# Shaping a nanobody against an AIG2-like protein

The target is a gamma-glutamylcyclotransferase AIG2-like domain-containing protein from Sphingomonadales bacteria, and the sequence here may cover just one domain.

Target sequence: MSPDLLFVYGSLRPGFGGEMAGWLASVAQVAGTAVARGALYKIDYYPGFVPGEDGVIVGELFRLPDAAAILAVLDEHEECAPHFPAPQEYRRERVSVETAQGAVDAWTYVYAREVAGLERIASGDFLG

Starting nanobody (VHH): QVQLQESGGGLVQPGGSLRLSCAASGFTLSRYSMSWVRQAPGEGREWVSTISSEGGTTYYADSVKGRFTIARDNVKNTLYLLMDSLKSDDTAVYYCARFGTRRRNNIYWGQGTQVTVSS

Modelled complex:
Amino acid sequence: MSPDLLFVYGSLRPGFGGEMAGWLASVAQVAGTAVARGALYKIDYYPGFVPGEDGVIVGELFRLPDAAAILAVLDEHEECAPHFPAPQEYRRERVSVETAQGAVDAWTYVYAREVAGLERIASGDFLG
Amino acid sequence: QVQLQESGGGLVQPGGSLRLSCAASGFTLSRYSMSWVRQAPGEGREWVSTISSEGGTTYYADSVKGRFTIARDNVKNTLYLLMDSLKSDDTAVYYCARFGTRRRNNIYWGQGTQVTVSS
Repeated sequence: MSPDLLFVYGSLRPGFGGEMAGWLASVAQVAGTAVARGALYKIDYYPGFVPGEDGVIVGELFRLPDAAAILAVLDEHEECAPHFPAPQEYRRERVSVETAQGAVDAWTYVYAREVAGLERIASGDFLG
Repeated sequence: QVQLQESGGGLVQPGGSLRLSCAASGFTLSRYSMSWVRQAPGEGREWVSTISSEGGTTYYADSVKGRFTIARDNVKNTLYLLMDSLKSDDTAVYYCARFGTRRRNNIYWGQGTQVTVSS
């Protein structure tokens, strides 16, 4: 069990090139490629992940040295910190992800709204 | 137009104190996560501290915990960094930053203010 891991699959991935991705890379360490089971949907310029048995999505793990502080900043960015009103678009959850060294549990931001009618990203790779 | 203007930097001896200010215009500070980030010569930018939107919860990098305090004044729309027990390792340009949200993923940076801790 590794409570200090974060799985990123969208705009926070190192290859996305956004300023928040750059900030995350400056405060945490990339711990390699990982995959999670479920579906990936286009929400806007950014995707949403819905865990499930059907499909595989691609991302990276980050090791978080100051996990509580970093996750609090990310919860504000994802607008799911406790002071944001329901219904929230994303929720922070633990998921099992597969790595080259086996399965690990990691934090991630799952899409928390209905996906009926949304475009599925069939490749499971937002950057690919 | 979003603007951030830092001030209050200077030369100080080890063990000294400084207060940095960041005057914000074009937006309401309390609606955003606000951060201090520093950059020493030849180094990348290092996150220092964040104050969260609305609730004002504060977070600090381990290297400054117990010595630095982030605060904001909603009336003056100004962010502060109170620095105590300064060390030579604290020498850097200090930037005020407005962090992005999910839908507005840009970070807005000030011009920076120089802090030099000289032994």

The target's site combines a helical, largely nonpolar patch (Met20, Trp23, Val27, Ala69, Ala72, Val73) with tyrosines (Tyr45, Tyr46, Tyr90) and glutamates (Glu19, Glu76, Glu78, Glu79, Glu89). The nanobody meets it mainly through two loops, CDR2 and CDR3. Numbering runs sequentially along each chain and follows no antibody scheme.

All structures and binding effects here are computed, and only experiments could confirm them. Each mutant is built on and compared with the reference, the best design so far, and its swaps are kept only if it becomes the new reference.

## The middle of CDR3

What follows from Phe99→Tyr + Arg102→Ser? Binder Phe99 rests against target Met20, Trp23 and Val73. Binder Arg102 lies against target Tyr46 and Tyr90, forms a salt bridge with Glu78, and hydrogen-bonds through its backbone to Tyr45 and His77.

Result: The mutant is predicted to bind far worse, and no reliable bound arrangement emerges. A hydroxyl in a nonpolar patch or the missing positive charge could each be responsible.

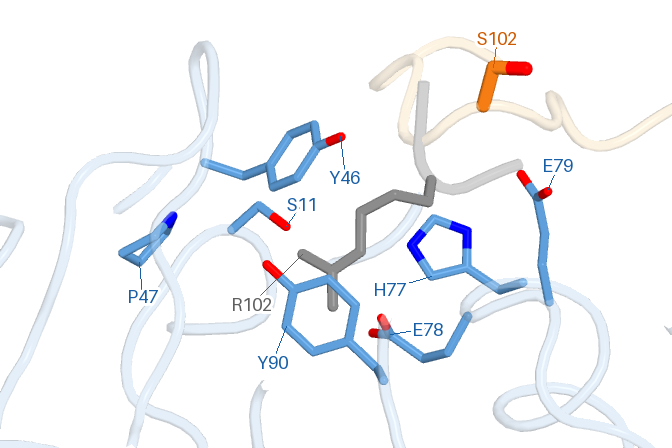
Arg102→Ser is laid onto the earlier pose near target Tyr46, Glu78 and Tyr90, with the old side chain gray, the new one orange and target residues blue. The close-ups each come from a single predicted structure, whose polar contacts are dashed; the text goes by what most predictions agree on, which may be fewer bonds.

How does Arg102→Trp fare alone, putting an aromatic ring where arginine meets the target's tyrosines and Glu78?

Result: It is strongly disfavored by the calculation, again without a trustworthy pose. Bulk apparently cannot replace arginine's flexible reach and charge.

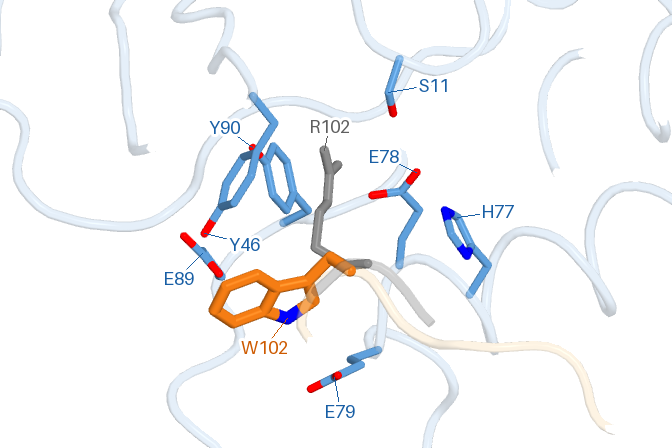
Arg102→Trp is shown among target Tyr46, Glu78, Glu89 and Tyr90.

## CDR2 and the helical patch

Binder Thr57 has no lasting contact with the target. What does Thr57→Phe do?

Result: It is predicted to bind better and becomes the reference. The ring settles on target Ala69 and Ala72, although binder Ser53 loses a hydrogen bond to target His83. Small alanines probably leave a shallow nonpolar surface that a longer side chain can cover.

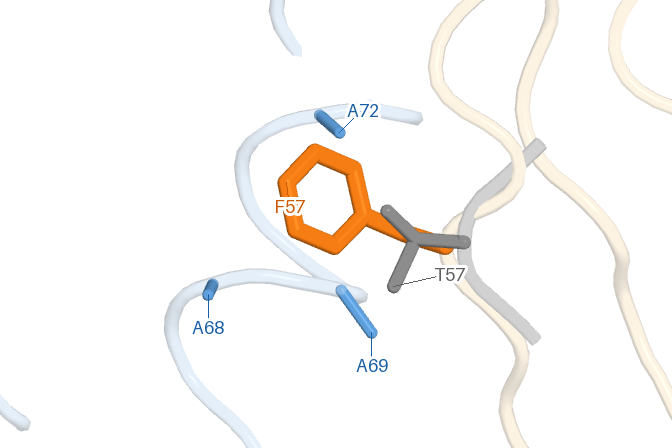
Thr57→Phe is shown by target Ala68, Ala69 and Ala72, with the old binder laid onto the new pose.

In this reference, binder Thr50 hydrogen-bonds to target Trp23. What about Thr50→Val, which keeps the shape but trades the hydroxyl for a methyl?

Result: This is a predicted loss. Valine only grazes target Trp23 and Val73. Binder Ser33 gains hydrogen bonding to target Glu76 and binder Tyr59 reaches target Asp66, but the likely problem is a bond surrendered with little packing in its place.

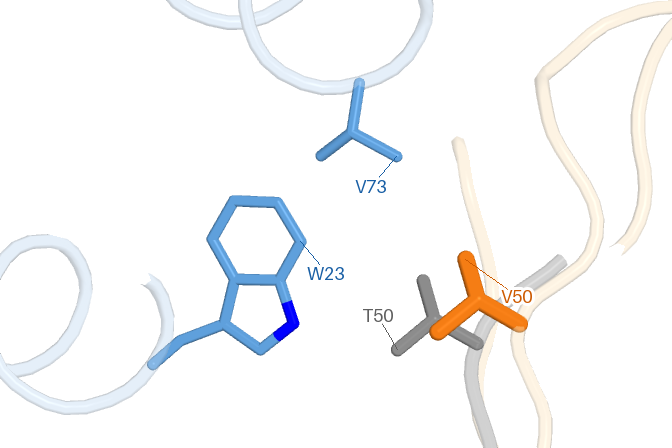
Thr50→Val is shown beside target Trp23 and Val73.

Binder Ser53 touches target Glu76 and hydrogen-bonds to it. What happens with Ser53→Gly?

Result: The swap is predicted to be harmful. Glycine hardly reaches target Glu76, and the lost hydroxyl bond seems to outweigh new contacts from binder Trp47 to target Val27 and from binder Tyr59 to target Ala69 and Ile70.

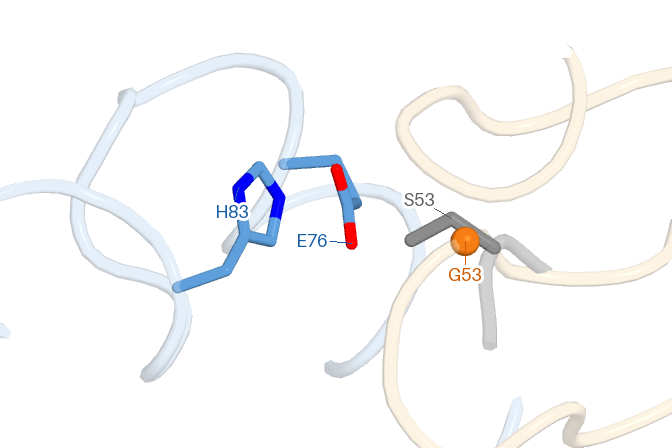
Ser53→Gly is shown near target Glu76 and His83.

And Ser53→Gly + Phe99→Leu, which also replaces the ring lying against target Met20, Trp23 and Val73?

Result: The predicted loss is large. Leucine merely brushes target Val73, as glycine does Glu76. Since the glycine alone costs less, the extra damage points to leucine, which probably fills the patch less well in this setting.

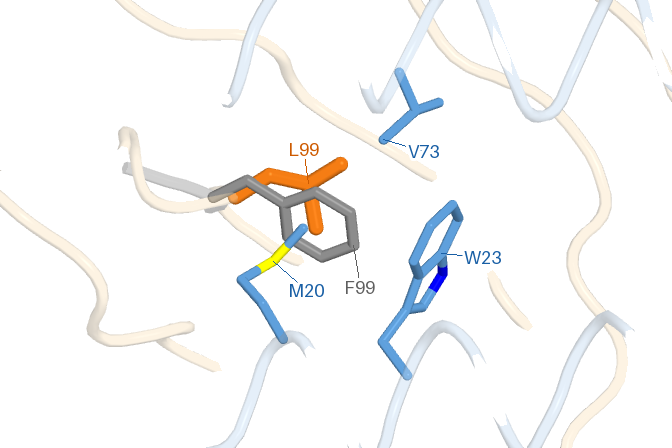
Phe99→Leu is shown against target Met20, Trp23 and Val73.

Binder Gly55 makes no consistent target contact. What does Gly55→Thr bring?

Result: It is computed to be unfavorable. Threonine finds no steady partner either, while binder Trp47 and Tyr59 gain contacts with target Val27 and Ala69, respectively. The contacts do not explain the loss.

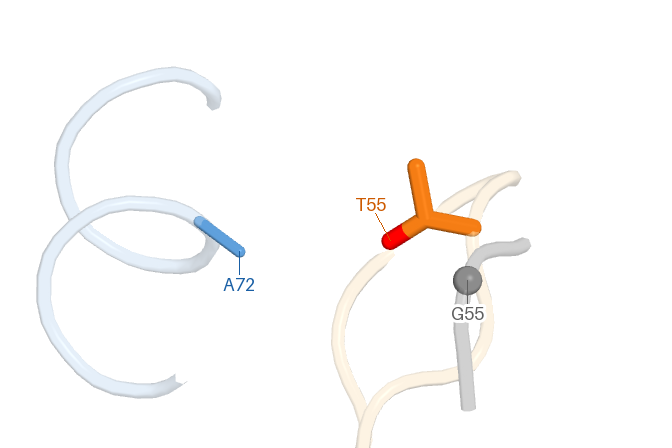
Gly55→Thr is shown with target Ala72.

## Across CDR3 and CDR2

Binder Asn105 leans on target Tyr45 and hydrogen-bonds to it, while binder Phe99 covers target Met20, Trp23 and Val73. Where does Phe99→Leu + Asn105→Pro land?

Result: The pair is predicted to be harmless but no real gain, so the reference stays. Leucine keeps contact with target Met20 and Trp23, and proline rests on Tyr45 without the hydrogen bond. One swap may be offsetting the other.

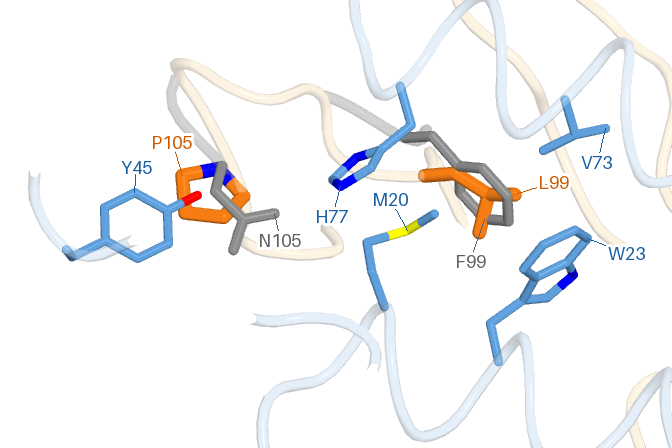
Phe99→Leu + Asn105→Pro is shown with target Met20, Trp23, Tyr45 and Val73.

What of Thr50→Ala + Arg102→Met + Ile107→Leu? The threonine bonds to target Trp23, the arginine pairs with target Glu78 among the tyrosines, and the isoleucine touches target Glu19.

Result: The mutant is predicted to bind far worse. Alanine loses target Trp23, and leucine still touches Glu19, though binder Trp109 loses its bond to that glutamate. Methionine preserves the backbone hydrogen bonds but cannot form a salt bridge. Lost charge would fit the earlier Arg102 mutants, but the blame cannot be divided here.

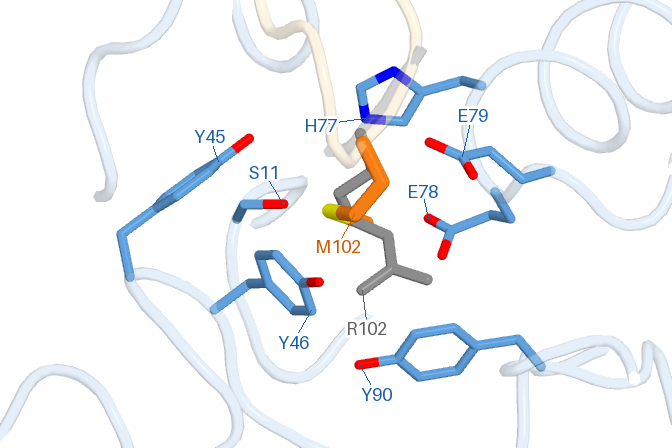
Arg102→Met is shown among target Tyr45, Tyr46, His77, Glu78 and Glu79.

Binder Ser53 and Thr101 hydrogen-bond to target Glu76 and Glu79, respectively. How does Ser53→Arg + Thr101→Tyr compare?

Result: It is disfavored by the calculation. Arginine only skims target Glu76, His83 and Phe84, while tyrosine lies against Glu76, His77 and Glu79 without a hydrogen bond. Binder Trp109 also loses its bond to target Glu19. The larger side chains may place their polar groups poorly for these acids.

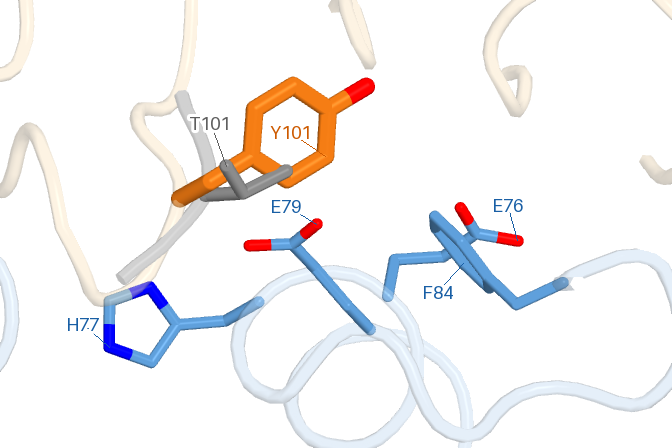
Thr101→Tyr is shown near target Glu76, His77, Glu79 and Phe84.

Binder Ser52 lightly touches target Ala72 and Val73, and binder Glu54 and Arg104 have no steady partners. What comes of Ser52→Asp + Glu54→Arg + Arg104→Gly?

Result: The combination is predicted to be harmful. Binder positions 54 and 104 stay unengaged, and the aspartate sits close to target Glu76. Repulsion between these negative charges is a plausible cause, though it is not tested separately.

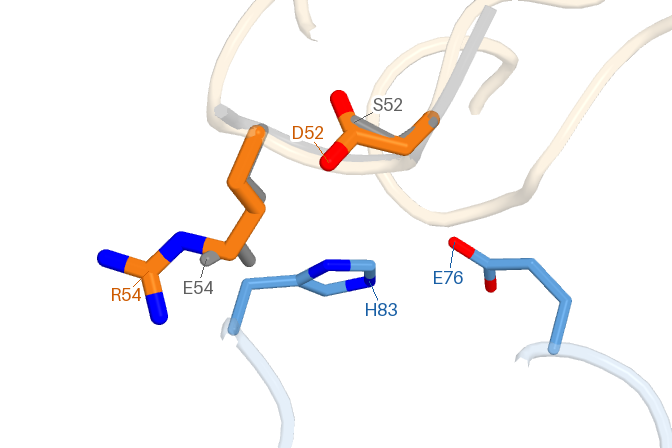
Ser52→Asp + Glu54→Arg is shown by target Glu76 and His83, with the old binder laid onto the new pose.

What happens with Ser53→Gly + Phe57→Val, changing both the serine bonded to target Glu76 and the ring over target Ala69 and Ala72?

Result: The mutant is predicted to bind worse. Valine reaches only target Ala69, and glycine scarcely meets Glu76. Covering less of the helix may matter, but the glycine is already a predicted loss by itself.

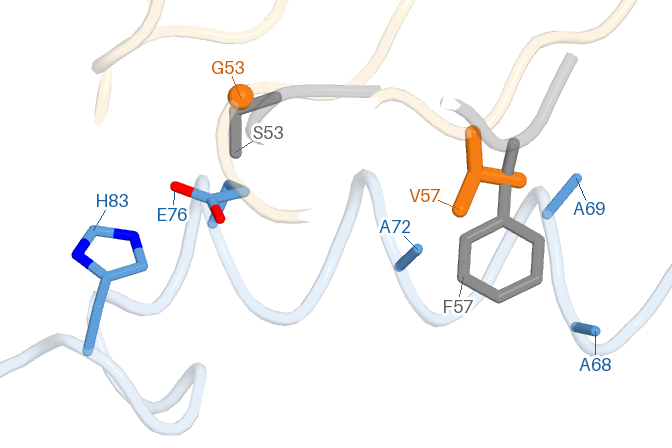
Ser53→Gly + Phe57→Val is shown with target Ala69, Ala72, Glu76 and His83.

How about Ser53→Gly + Asn105→Pro, where the old residues hydrogen-bond to target Glu76 and Tyr45, respectively?

Result: The pair is a predicted gain and becomes the reference. Both of those bonds disappear, but proline stays against target Tyr45. Binder Glu54 now bonds to target Glu76 through its backbone, hydrogen-bonds to His83 and touches Pro82. Because the glycine alone is disfavored, proline makes the difference in this pairing, perhaps by stiffening CDR3 while CDR2 resettles.

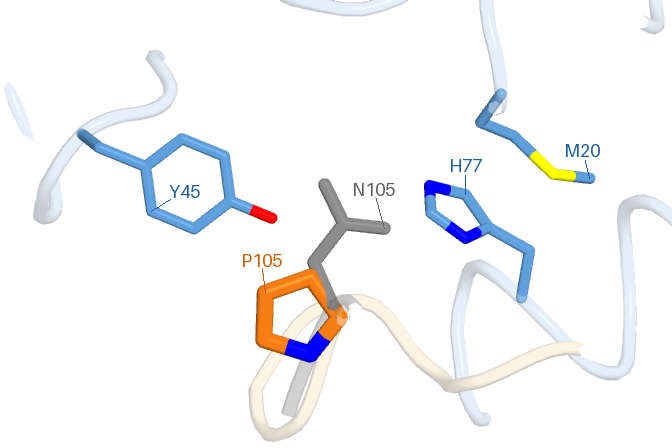
Asn105→Pro is shown near target Met20, Tyr45 and His77.

Binder Thr50 still bonds to target Trp23, while binder Gly55 and Asn106 have no lasting contacts. What does Thr50→Met + Gly55→Thr + Asn106→His do?

Result: It is favored by the calculation, and all three swaps enter the reference. Methionine lies against target Trp23, threonine bonds to Glu76 through backbone and side chain, and histidine bonds to Glu19. Elsewhere, contacts form with target Val27, Val73 and His77, while bonds to His83 and Glu79 are lost. No single swap can take the credit. The threonine, unhelpful earlier, may owe its new partner to a loop reshaped by binder Gly53.

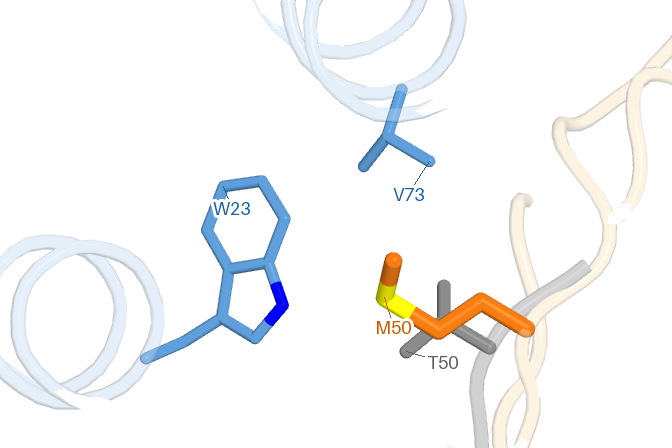
Thr50→Met is shown beside target Trp23 and Val73.

## Where CDR1 meets CDR2

Binder Ser33 rests on target Val73, and binder Gly53 just brushes target Glu76. What follows from Ser33→Val + Gly53→Tyr?

Result: The pair is computed to be strongly unfavorable. Valine touches target Val73 and Glu76, and tyrosine touches Glu76 and His83. However, binder Trp47 leaves target Val27, and binder Ser52 leaves target Ala72 and Val73. The added bulk may lever the nanobody off the helical patch.

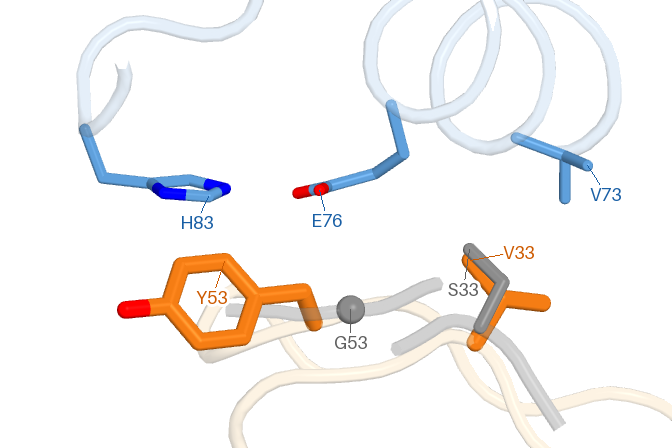
Ser33→Val + Gly53→Tyr is shown with target Val73, Glu76 and His83.

## CDR3 and its neighbors

What about Phe99→Trp + Arg102→Gly? The phenylalanine covers target Met20, Trp23 and Val73. The arginine, still against target Tyr46 and Tyr90, now forms its salt bridge with Glu89.

Result: The predicted loss is large, with no dependable pose to inspect. Tryptophan might crowd the patch, but the outcome matches every other mutant lacking binder Arg102.

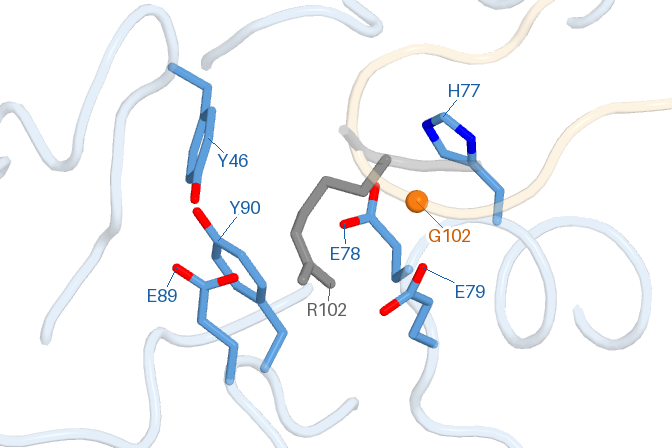
Arg102→Gly is shown among target Tyr46, Glu78, Glu89 and Tyr90.

Binder Thr55 bonds to target Glu76, binder Phe99 covers the nonpolar patch, and binder Pro105 rests on target Tyr45. How does Thr55→Gly + Phe99→Leu + Pro105→Asn fare?

Result: It is predicted to bind far worse. Glycine loses target Glu76 and leucine loses Val73, although asparagine regains its bond to Tyr45. Lost bonding, reduced packing and a looser CDR3 could all contribute.

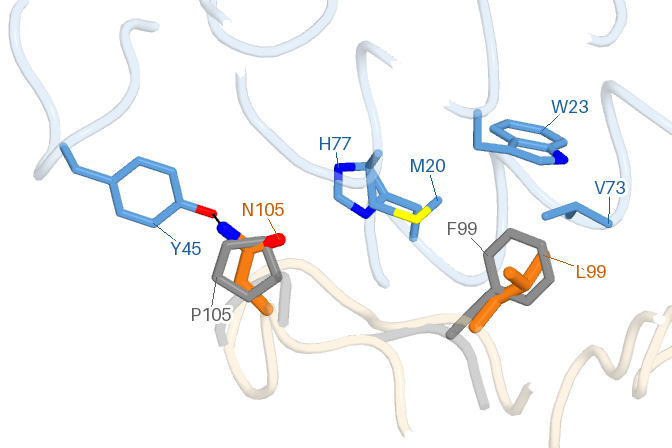
Phe99→Leu + Pro105→Asn is shown with target Met20, Trp23, Tyr45 and Val73.

## The whole interface

The best design carries Thr50→Met + Ser53→Gly + Gly55→Thr + Thr57→Phe + Asn105→Pro + Asn106→His. It is predicted to bind far better than the starting nanobody, and its interface is modeled with confidence.

Final sequence: QVQLQESGGGLVQPGGSLRLSCAASGFTLSRYSMSWVRQAPGEGREWVSMISGETGFTYYADSVKGRFTIARDNVKNTLYLLMDSLKSDDTAVYYCARFGTRRRPHIYWGQGTQVTVSS

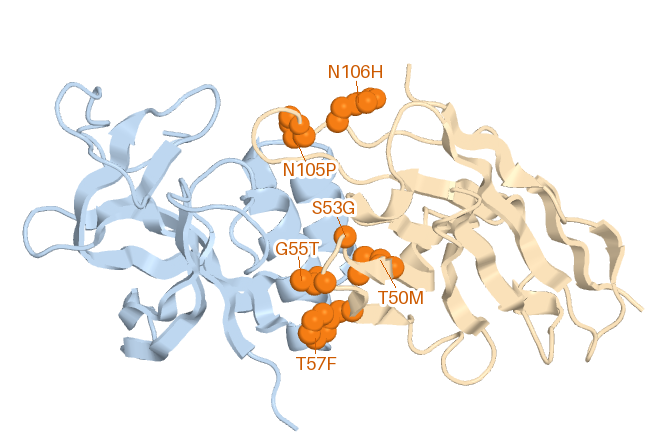
The final complex is shown with the target pale blue, the binder pale orange and the side chains that differ from the start as orange spheres.

So what does this target want? In CDR3, the predictions favor binder Arg102, whose long, positive side chain suits the target's tyrosines and glutamates. Binder Arg103 also engages target Tyr46 and Glu89, though it is never varied. Phenylalanine is the best-supported choice at binder position 99, covering target Met20, Trp23 and Val73, with leucine tolerated only alongside binder Pro105.

In CDR2, the predictions favor a broad nonpolar ring at binder position 57, over the target's alanines. The other gains come as sets: binder Gly53 with Pro105, then a long nonpolar Met50 against target Trp23, together with hydrogen-bonding side chains at binder positions 55 and 106 for target Glu76 and Glu19.

The predictions argue against replacing binder Arg102, enlarging position 53 or putting an acid at 52, although the last two are seen only in combinations. They also discourage dropping the hydroxyl at binder position 50 or 53 without compensation. A swap is best judged in context, since Gly53 and Thr55 are each disfavored alone yet both belong to the design predicted to bind best.